Interviewer: A tyrosine on one strand of the target lies against both helices of this minibinder. What is the target?

Designer: It is the ribosome maturation factor RimM from Eubacteriales. Every structure and outcome here is a computed prediction, untested by experiment.

Interviewer: The target sequence is: MKATFNMGKIVNSHGIKGEVRIYPYTDDLNKFEEFDYLLIEGEGEKKFEVESSRVHKNMVLLKFKAFNDINEITRFKEKNIYIYREDAKDDGEGHYIVDLIGCAILDEQRTEVGILEDVLQNTAQDLYVIKQPNGNRFYLPVVDDFVKRVDLDKREIIVHIIEGLIE

The 65-residue binder starts as: QSEAERLRERLKKLAKAIMQTHREIKELKKDPGGAEAAAEKEKKLERLVAEYAKTYKEREKAKKQ

This is the structural model for those sequences.
């Protein structure tokens, strides 16, 4: 299977006419309007054409052309959705959350602090969720003062950490 | 610096609340209709995240003074 981006997860149906509610793994929610198709977890390499999408309360409501009834899409609940990387058309400065998850988090001396486990998206401010080696979580505001460098080739993120918050 | 230490302790309390609230939301969203049931907790999480980020910035300022 060609390399893909995980664009999000179908978390539920929306309405009775076959729309799905997607929890997005991108910080640019309007990006879904650019995709002609998505792949669905468990459906192999089958491309499902996108009819329409819209942003709703930090989620994406998306209609596939193939499905017109809630009964046709309930089996997709909790399934990830993908696009082939070659079709992603990412020419912005942002990073897909799926590419960030699993990166090593390093302090400014390049000492490993932990691994990026999740991003808590918020309309005002995103937080990185960092899992430390001891299993504890540390949260970091995603702003230039604290997130200094993202290196996806090395899968490393350099951050500024307040002394005393990490054990 | 006692202000910096107070803010650090505040950050630790906020982090625990964020972790718990986020966990509760994920648990509720496992069920049909869970998104509506989680709505109050989603608003709580938004407030906690905003307060954490604000407090984090304040702690950094207090350290520099």
């Amino acid at each position: 299977m060609k390399a893909t981006f995980n664009m999000g997860k179908i978390v539920n149906s929306h309405g009775i006419k076959g729309e799905v509610r997607i929890y997005p793994y991108t910080d640019d929610l309007n990006k879904f309007e650019e995709f002609d198709y998505l792949l669905i977890e468990g459906e192999g390499e089958k491309k499902f054409e996108v009819e329409s999408s819209r942003v709703h309360k930090n989620m994406v409501l998306l209609k596939f052309k193939a499905f017109n009834d809630i009964n046709e899409i309930t089996r997709f609940k909790e399934k990830n959705i993908y696009i082939y990387r070659e079709d992603a058309k990412d020419d912005g400065e942002g990073h897909y959350i799926v590419d960030l998850i699993g990166c090593a988090i390093l302090d400014e001396q390049r000492t490993e602090v932990g691994i990026l486990e999740d991003v808590l998206q918020n309309t005002a401010q995103d937080l990185y969720v960092i899992k430390q080696p001891n299993g504890n979580r540390f949260y970091l505001p995603v702003v230039d003062d604290f997130v200094k460098r993202v290196d996806l080739d090395k899968r490393e993120i350099i951050v500024h950490i307040i002394e005393g918050l990490i054990e | 610096q006692s202000e910096a230490e107070r803010l650090r302790e505040r950050l630790k309390k906020l982090a625990k609340a964020i972790m718990q609230t986020h966990r509760e939301i994920k648990e509720l969203k496992k069920d049909p209709g869970g998104a509506e049931a989680a709505a109050e907790k989603e608003k709580k999480l938004e407030r906690l995240v905003a307060e954490y980020a604000k407090t984090y910035k304040e702690r950094e300022k207090a350290k520099k003074q």

What happens when binder Ala15 goes to Tyr?

Designer: Ala15, on the first helix, rests against that target tyrosine, Tyr139. Predicted binding is weaker. No reliable pose emerges, perhaps because a ring needs more room than the methyl group leaves.

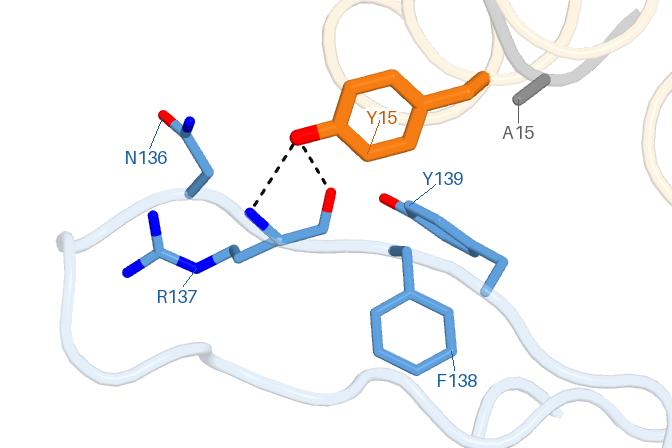
Ala15 to Tyr near target Phe138 and Tyr139, with the old side chain gray, the new one orange and target residues blue. Only one of the repeated predictions is pictured each time, with dashes for its possible hydrogen bonds; the text follows the consensus of the predictions, so the two can differ.

Interviewer: What about Ala15 to Met with Ile18 to Trp?

Designer: Both original residues touch target Tyr139. The modelled interaction gets much weaker, and the binder's placement becomes uncertain. Two larger side chains may crowd that ring, though either could be responsible.

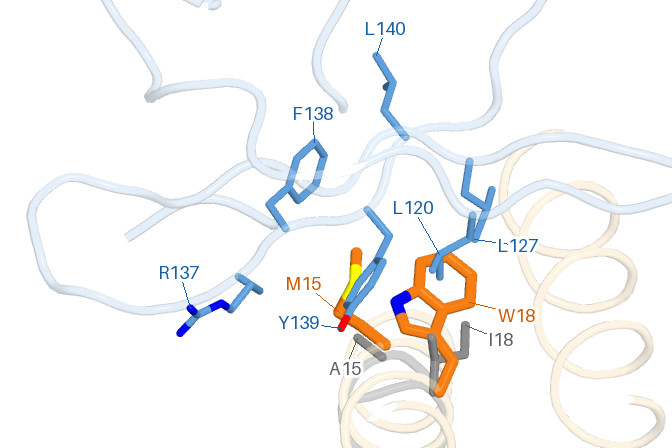
Ile18 to Trp and Ala15 to Met, overlaid on the earlier pose near target Leu120, Leu127 and Tyr139.

Interviewer: On the second helix, Ala53 to Phe and Tyr56 to Trp?

Designer: Ala53 touches target Gln125 and Pro141. Tyr56 nestles among target Phe138, Leu140, Pro141, Phe146, Ile162 and Leu165, and hydrogen bonds to the backbone of His160 and Ile162. This variant is a far poorer predicted binder. It has no trustworthy pose, and the combined bulk may overfill a close fit.

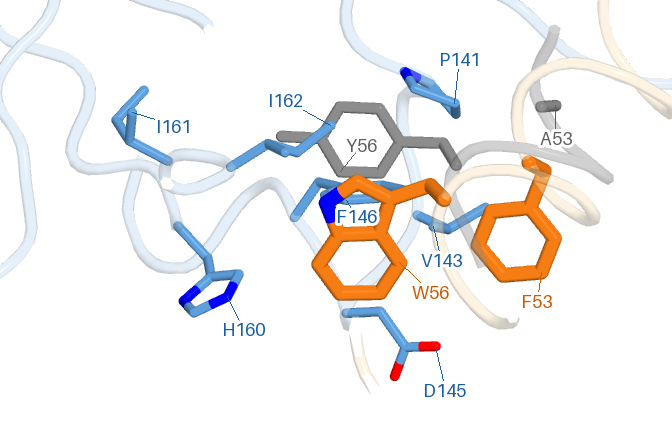
Tyr56 to Trp and Ala53 to Phe, with target Pro141, Phe146, His160 and Ile162.

Interviewer: And Ala15 to Val with Lys57 to Met?

Designer: Ala15 meets target Tyr139, while binder Lys57 lies along target Val143 and Phe146. Predicted binding is much weaker, with no settled arrangement. Branched valine suits helices less well than alanine and takes more space, but this round cannot separate the changes.

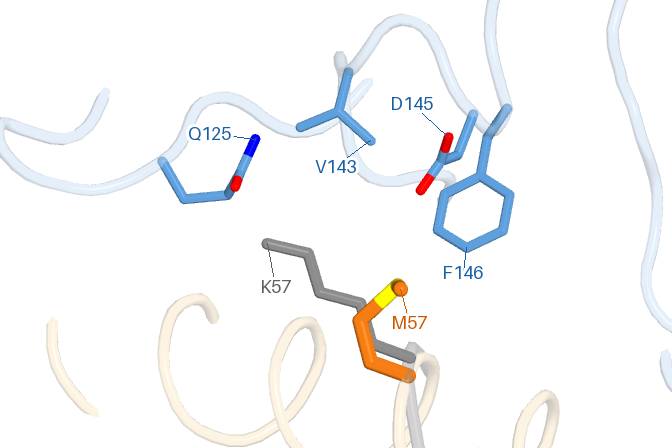
Lys57 to Met, overlaid on the earlier pose beside target Val143 and Phe146.

Interviewer: How about Glu46 to Pro and Ala53 to Leu?

Designer: Glu46 touches target Asn122 and makes a backbone hydrogen bond with it, and Ala53 faces Gln125 and Pro141. The design is predicted to bind more weakly. Its position is unclear, so I can only suggest that proline disturbs the helix or leucine crowds the target.

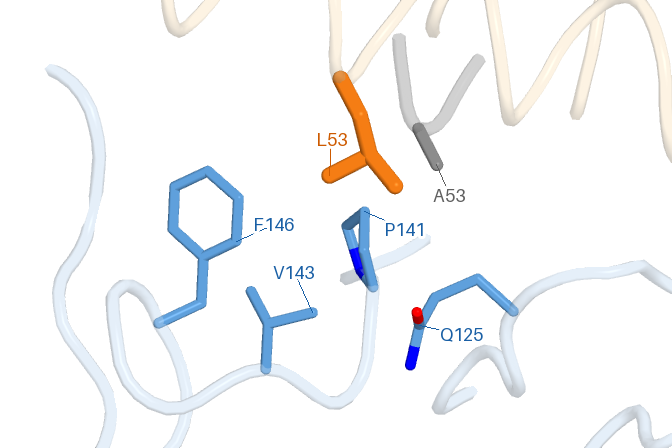
Ala53 to Leu near target Gln125 and Pro141.

Interviewer: Lys26 to Gln, together with Ala53 to Met?

Designer: Lys26, on the first helix, forms a salt bridge with target Asp118, and Ala53 has the same neighbors as before. The modelled interaction gets weaker, leaving no dependable pose. Glutamine gives up the charge pairing, and methionine adds bulk. Either might account for it.

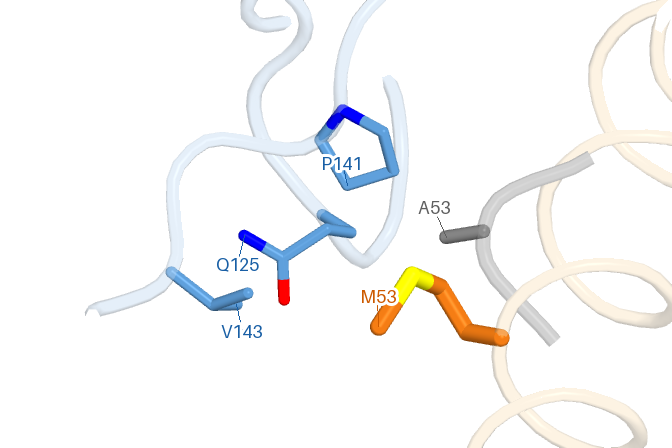
Ala53 to Met beside target Gln125, Pro141 and Val143.

Interviewer: What does Arg59 to Tyr do?

Designer: Arg59, on the second helix, leans on target Ile162 and hydrogen bonds to the Glu163 backbone. With tyrosine, predicted binding is stronger, and this becomes the running best. Tyr59 keeps both interactions and reaches target Leu165, so its ring probably covers this hydrophobic patch better. Binder Lys63 also comes to touch Ile162, while Tyr56 loses its hydrogen bond to that residue.

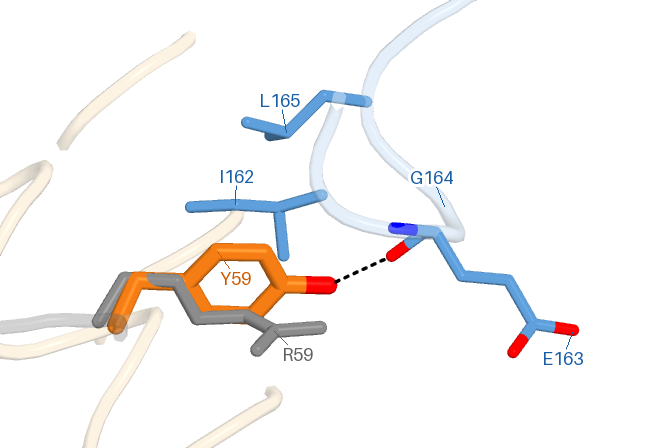
Arg59 to Tyr with target Ile162, Glu163 and Leu165.

Interviewer: From there, Val49 to Leu and Tyr56 to Phe?

Designer: Val49 contacts target Asn122, Gln125 and Leu127, and Tyr56 fills its hydrophobic pocket. The pair is predicted to bind much more weakly. No convincing complex forms. The missing hydroxyl may matter, but so may leucine's different shape.

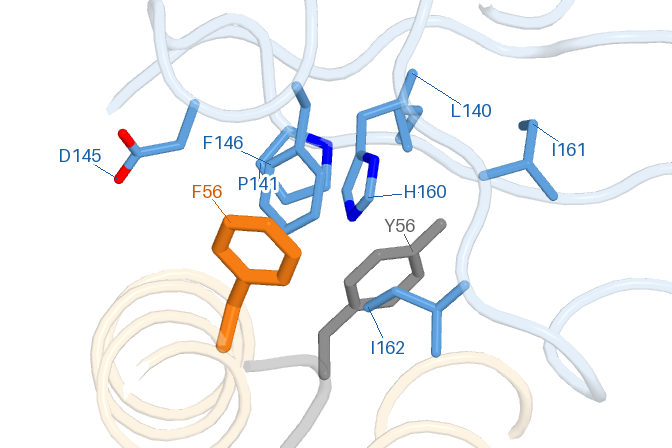
Tyr56 to Phe among target Leu140, Pro141, Phe146 and Ile162.

Interviewer: And Tyr56 to Val alone?

Designer: That replaces the ring lying between target Leu140, Pro141, Phe146 and Ile162. The modelled interaction gets far weaker. The pose is unreliable, and valine is presumably too short to reach across the pocket.

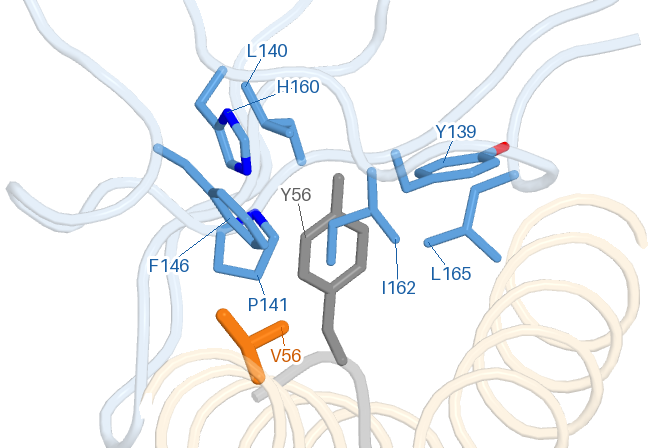
Tyr56 to Val, with target Leu140, Pro141, Phe146 and Ile162.

Interviewer: Tyr56 to Trp, this time by itself?

Designer: Starting from the same pocket contacts, it is a much poorer predicted binder, again without a credible placement. Since both a smaller and a larger side chain do badly alone, the pocket seems to select for shape as well as hydrophobicity.

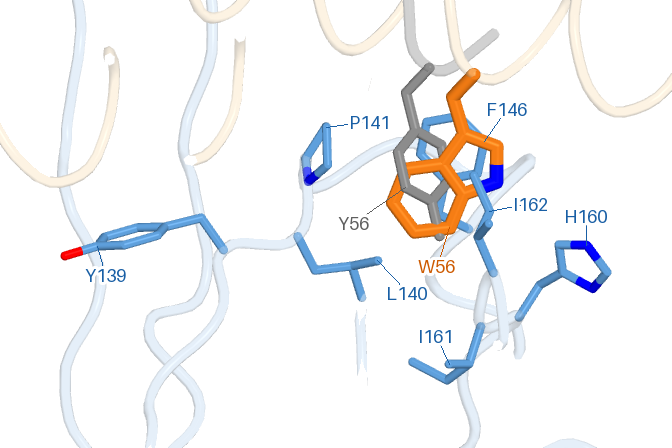
Tyr56 to Trp near target Pro141, Phe146, His160 and Ile162.

Interviewer: What about Glu36 to Arg?

Designer: Glu36, on the second helix, only grazes the target's Lys57. Predicted binding is about the same, so the running best stands. Arginine finds no lasting partner, and contacts lapse between binder Lys29 and target Met59, and between binder Glu46 and target Asn122. The position is probably too peripheral for its charge to matter.

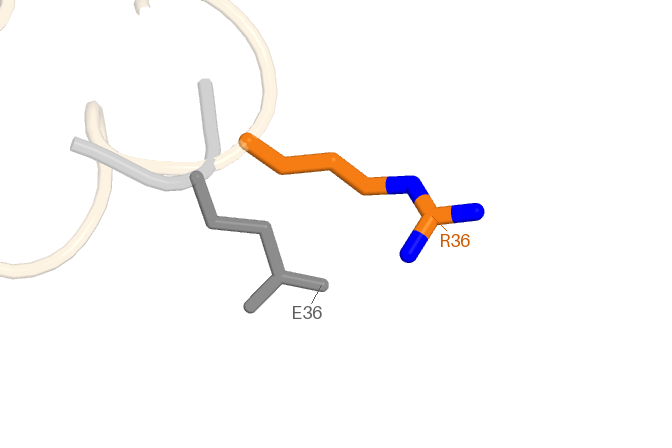
Glu36 to Arg, with the old binder overlaid on the new pose and no target residue near enough to draw.

Interviewer: Arg8 to Ser with Tyr52 to Lys?

Designer: Arg8, on the first helix, hydrogen bonds to the backbone of target Gly164. Tyr52, on the second, lies against target Leu127 and Tyr139 and hydrogen bonds to the latter's backbone. Predicted binding is far weaker, and the pose is in doubt. Swapping a ring for a charge on a hydrophobic surface looks costly, although the shortened side chain at 8 could contribute.

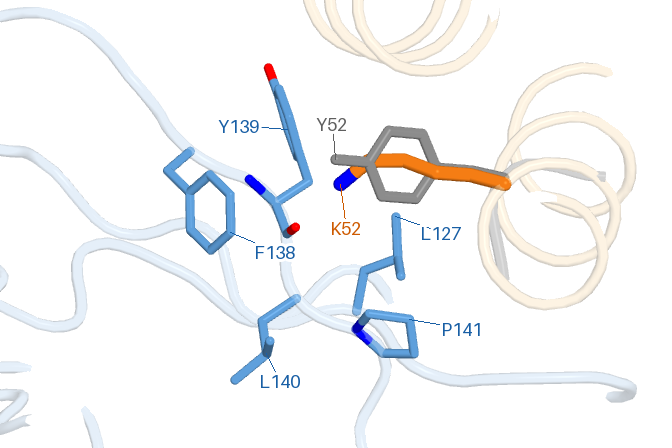
Tyr52 to Lys, overlaid on the earlier pose by target Leu127 and Tyr139.

Interviewer: Val49 to Ile and Tyr56 to Glu?

Designer: Val49 sits by target Asn122, Gln125 and Leu127, with Tyr56 in its usual pocket. The design is predicted to bind far more weakly and has no well-defined placement. I suspect the cost of burying a carboxylate among nonpolar residues, though isoleucine's share is unknown.

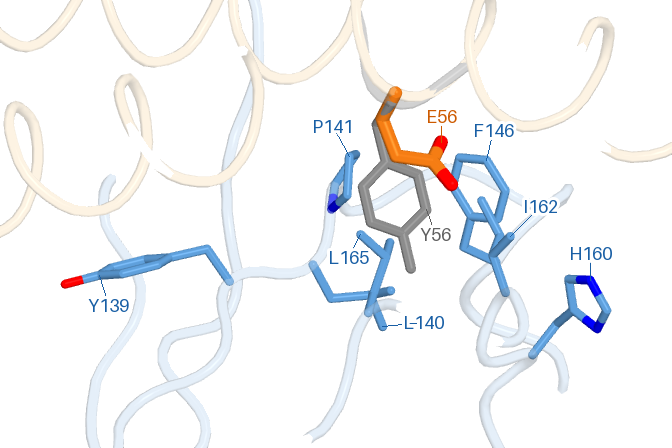
Tyr56 to Glu, overlaid on the earlier pose among target Leu140, Phe146 and Ile162.

Interviewer: Ala37 to Leu with Lys57 to Met?

Designer: Ala37, on the second helix, has no steady target contact, and binder Lys57 now touches Phe146. The modelled interaction gets stronger, so both changes join the running best. Leu37 stays clear of the target, while Met57 meets Val143. Binder Val49 gains target Leu120, and Glu46 stops packing against Asn122. Uncharged methionine plausibly suits this nonpolar edge, but leucine could help indirectly. The result also makes Val15 the likelier culprit in the earlier pairing with Met57.

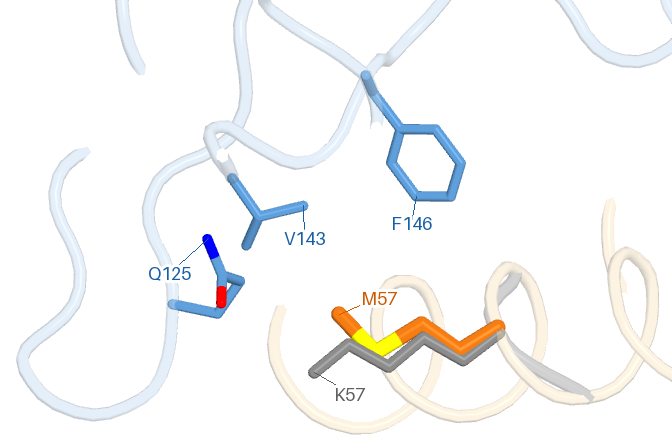
Lys57 to Met near target Val143 and Phe146, with the old binder overlaid on the new pose.

Interviewer: Ala50 to Ser and Glu60 to Tyr?

Designer: Both are on the second helix. Ala50 brushes target Ala124, and Glu60 touches Phe146 and Ile162 while sitting near the like charge of Asp145. This is a better predicted binder and becomes the running best. Ser50 hydrogen bonds to target Asn122, and Tyr60 lies against Asp145, Phe146 and Ile162. Binder Glu46 gains a hydrogen bond to Thr123, Met57 shifts from Val143 to Phe146, and Ala53 loses Pro141. Relieved repulsion, aromatic packing and the added hydrogen bonds may all help.

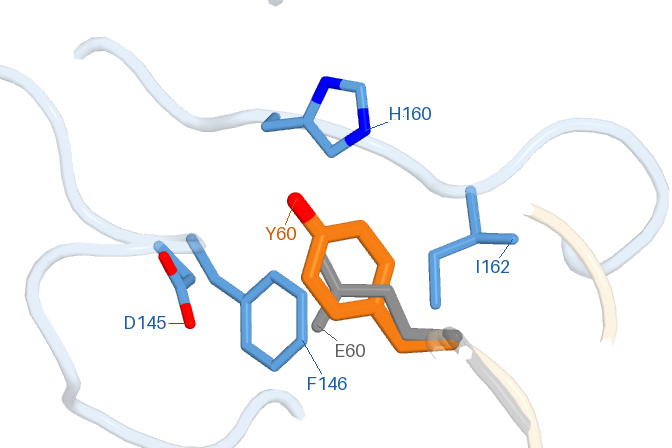
Glu60 to Tyr by target Asp145, Phe146 and Ile162, with the old binder overlaid on the new pose.

Interviewer: Lys12 to Arg with Ala53 to Gly?

Designer: Lys12, on the first helix, scarcely reaches target Glu167, and Ala53 rests on Gln125. Predicted binding is essentially unchanged, and neither change is kept. Arg12 holds no steady contact, Gly53 only skims Gln125 and Pro141, and binder Val49 adds a backbone hydrogen bond to Gln125. Position 53 apparently tolerates shrinking, whereas every variant that enlarges it fares worse, always with another change present.

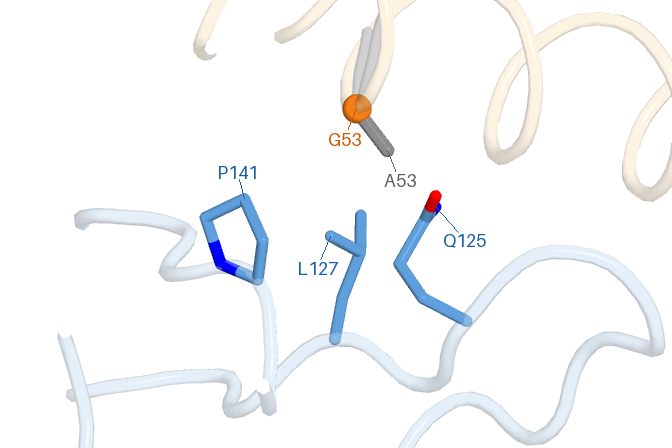
Ala53 to Gly beside target Gln125, Leu127 and Pro141.

Interviewer: Which design is best overall?

Designer: The one carrying Ala37 to Leu, Ala50 to Ser, Lys57 to Met, Arg59 to Tyr and Glu60 to Tyr. Its interface is confidently modelled, and it is predicted to bind far more tightly than the start.

Its sequence is: QSEAERLRERLKKLAKAIMQTHREIKELKKDPGGAELAAEKEKKLERLVSEYAKTYMEYYKAKKQ

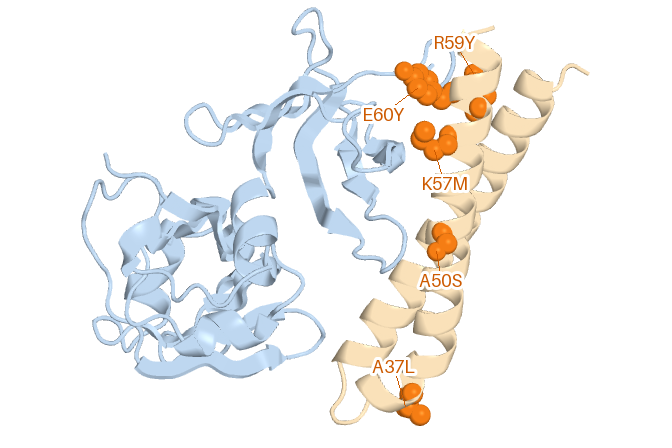
The final complex, with the target pale blue, the binder pale orange and the changed side chains as orange spheres.

Interviewer: So what does this target want from a binder?

Designer: The predictions favor tyrosine at binder position 56, in the pocket around target Leu140, Pro141, Phe146 and Ile162. They favor another at 59, over Ile162 and Leu165, and, with less direct evidence, tyrosines at 52 and 60 and methionine at 57. Ile18, His22 and Val49 pack against the strands bearing target Tyr139, Leu120 and Leu127. Around the edge, binder Lys26 pairs with Asp118, and Glu46 and Ser50 hydrogen bond to the Asn122 loop.

They favor keeping positions 15 and 53 small. They disfavor replacing Tyr56 with something smaller or larger, and probably also putting charge at 52 or 56, or an acid beside target Asp145.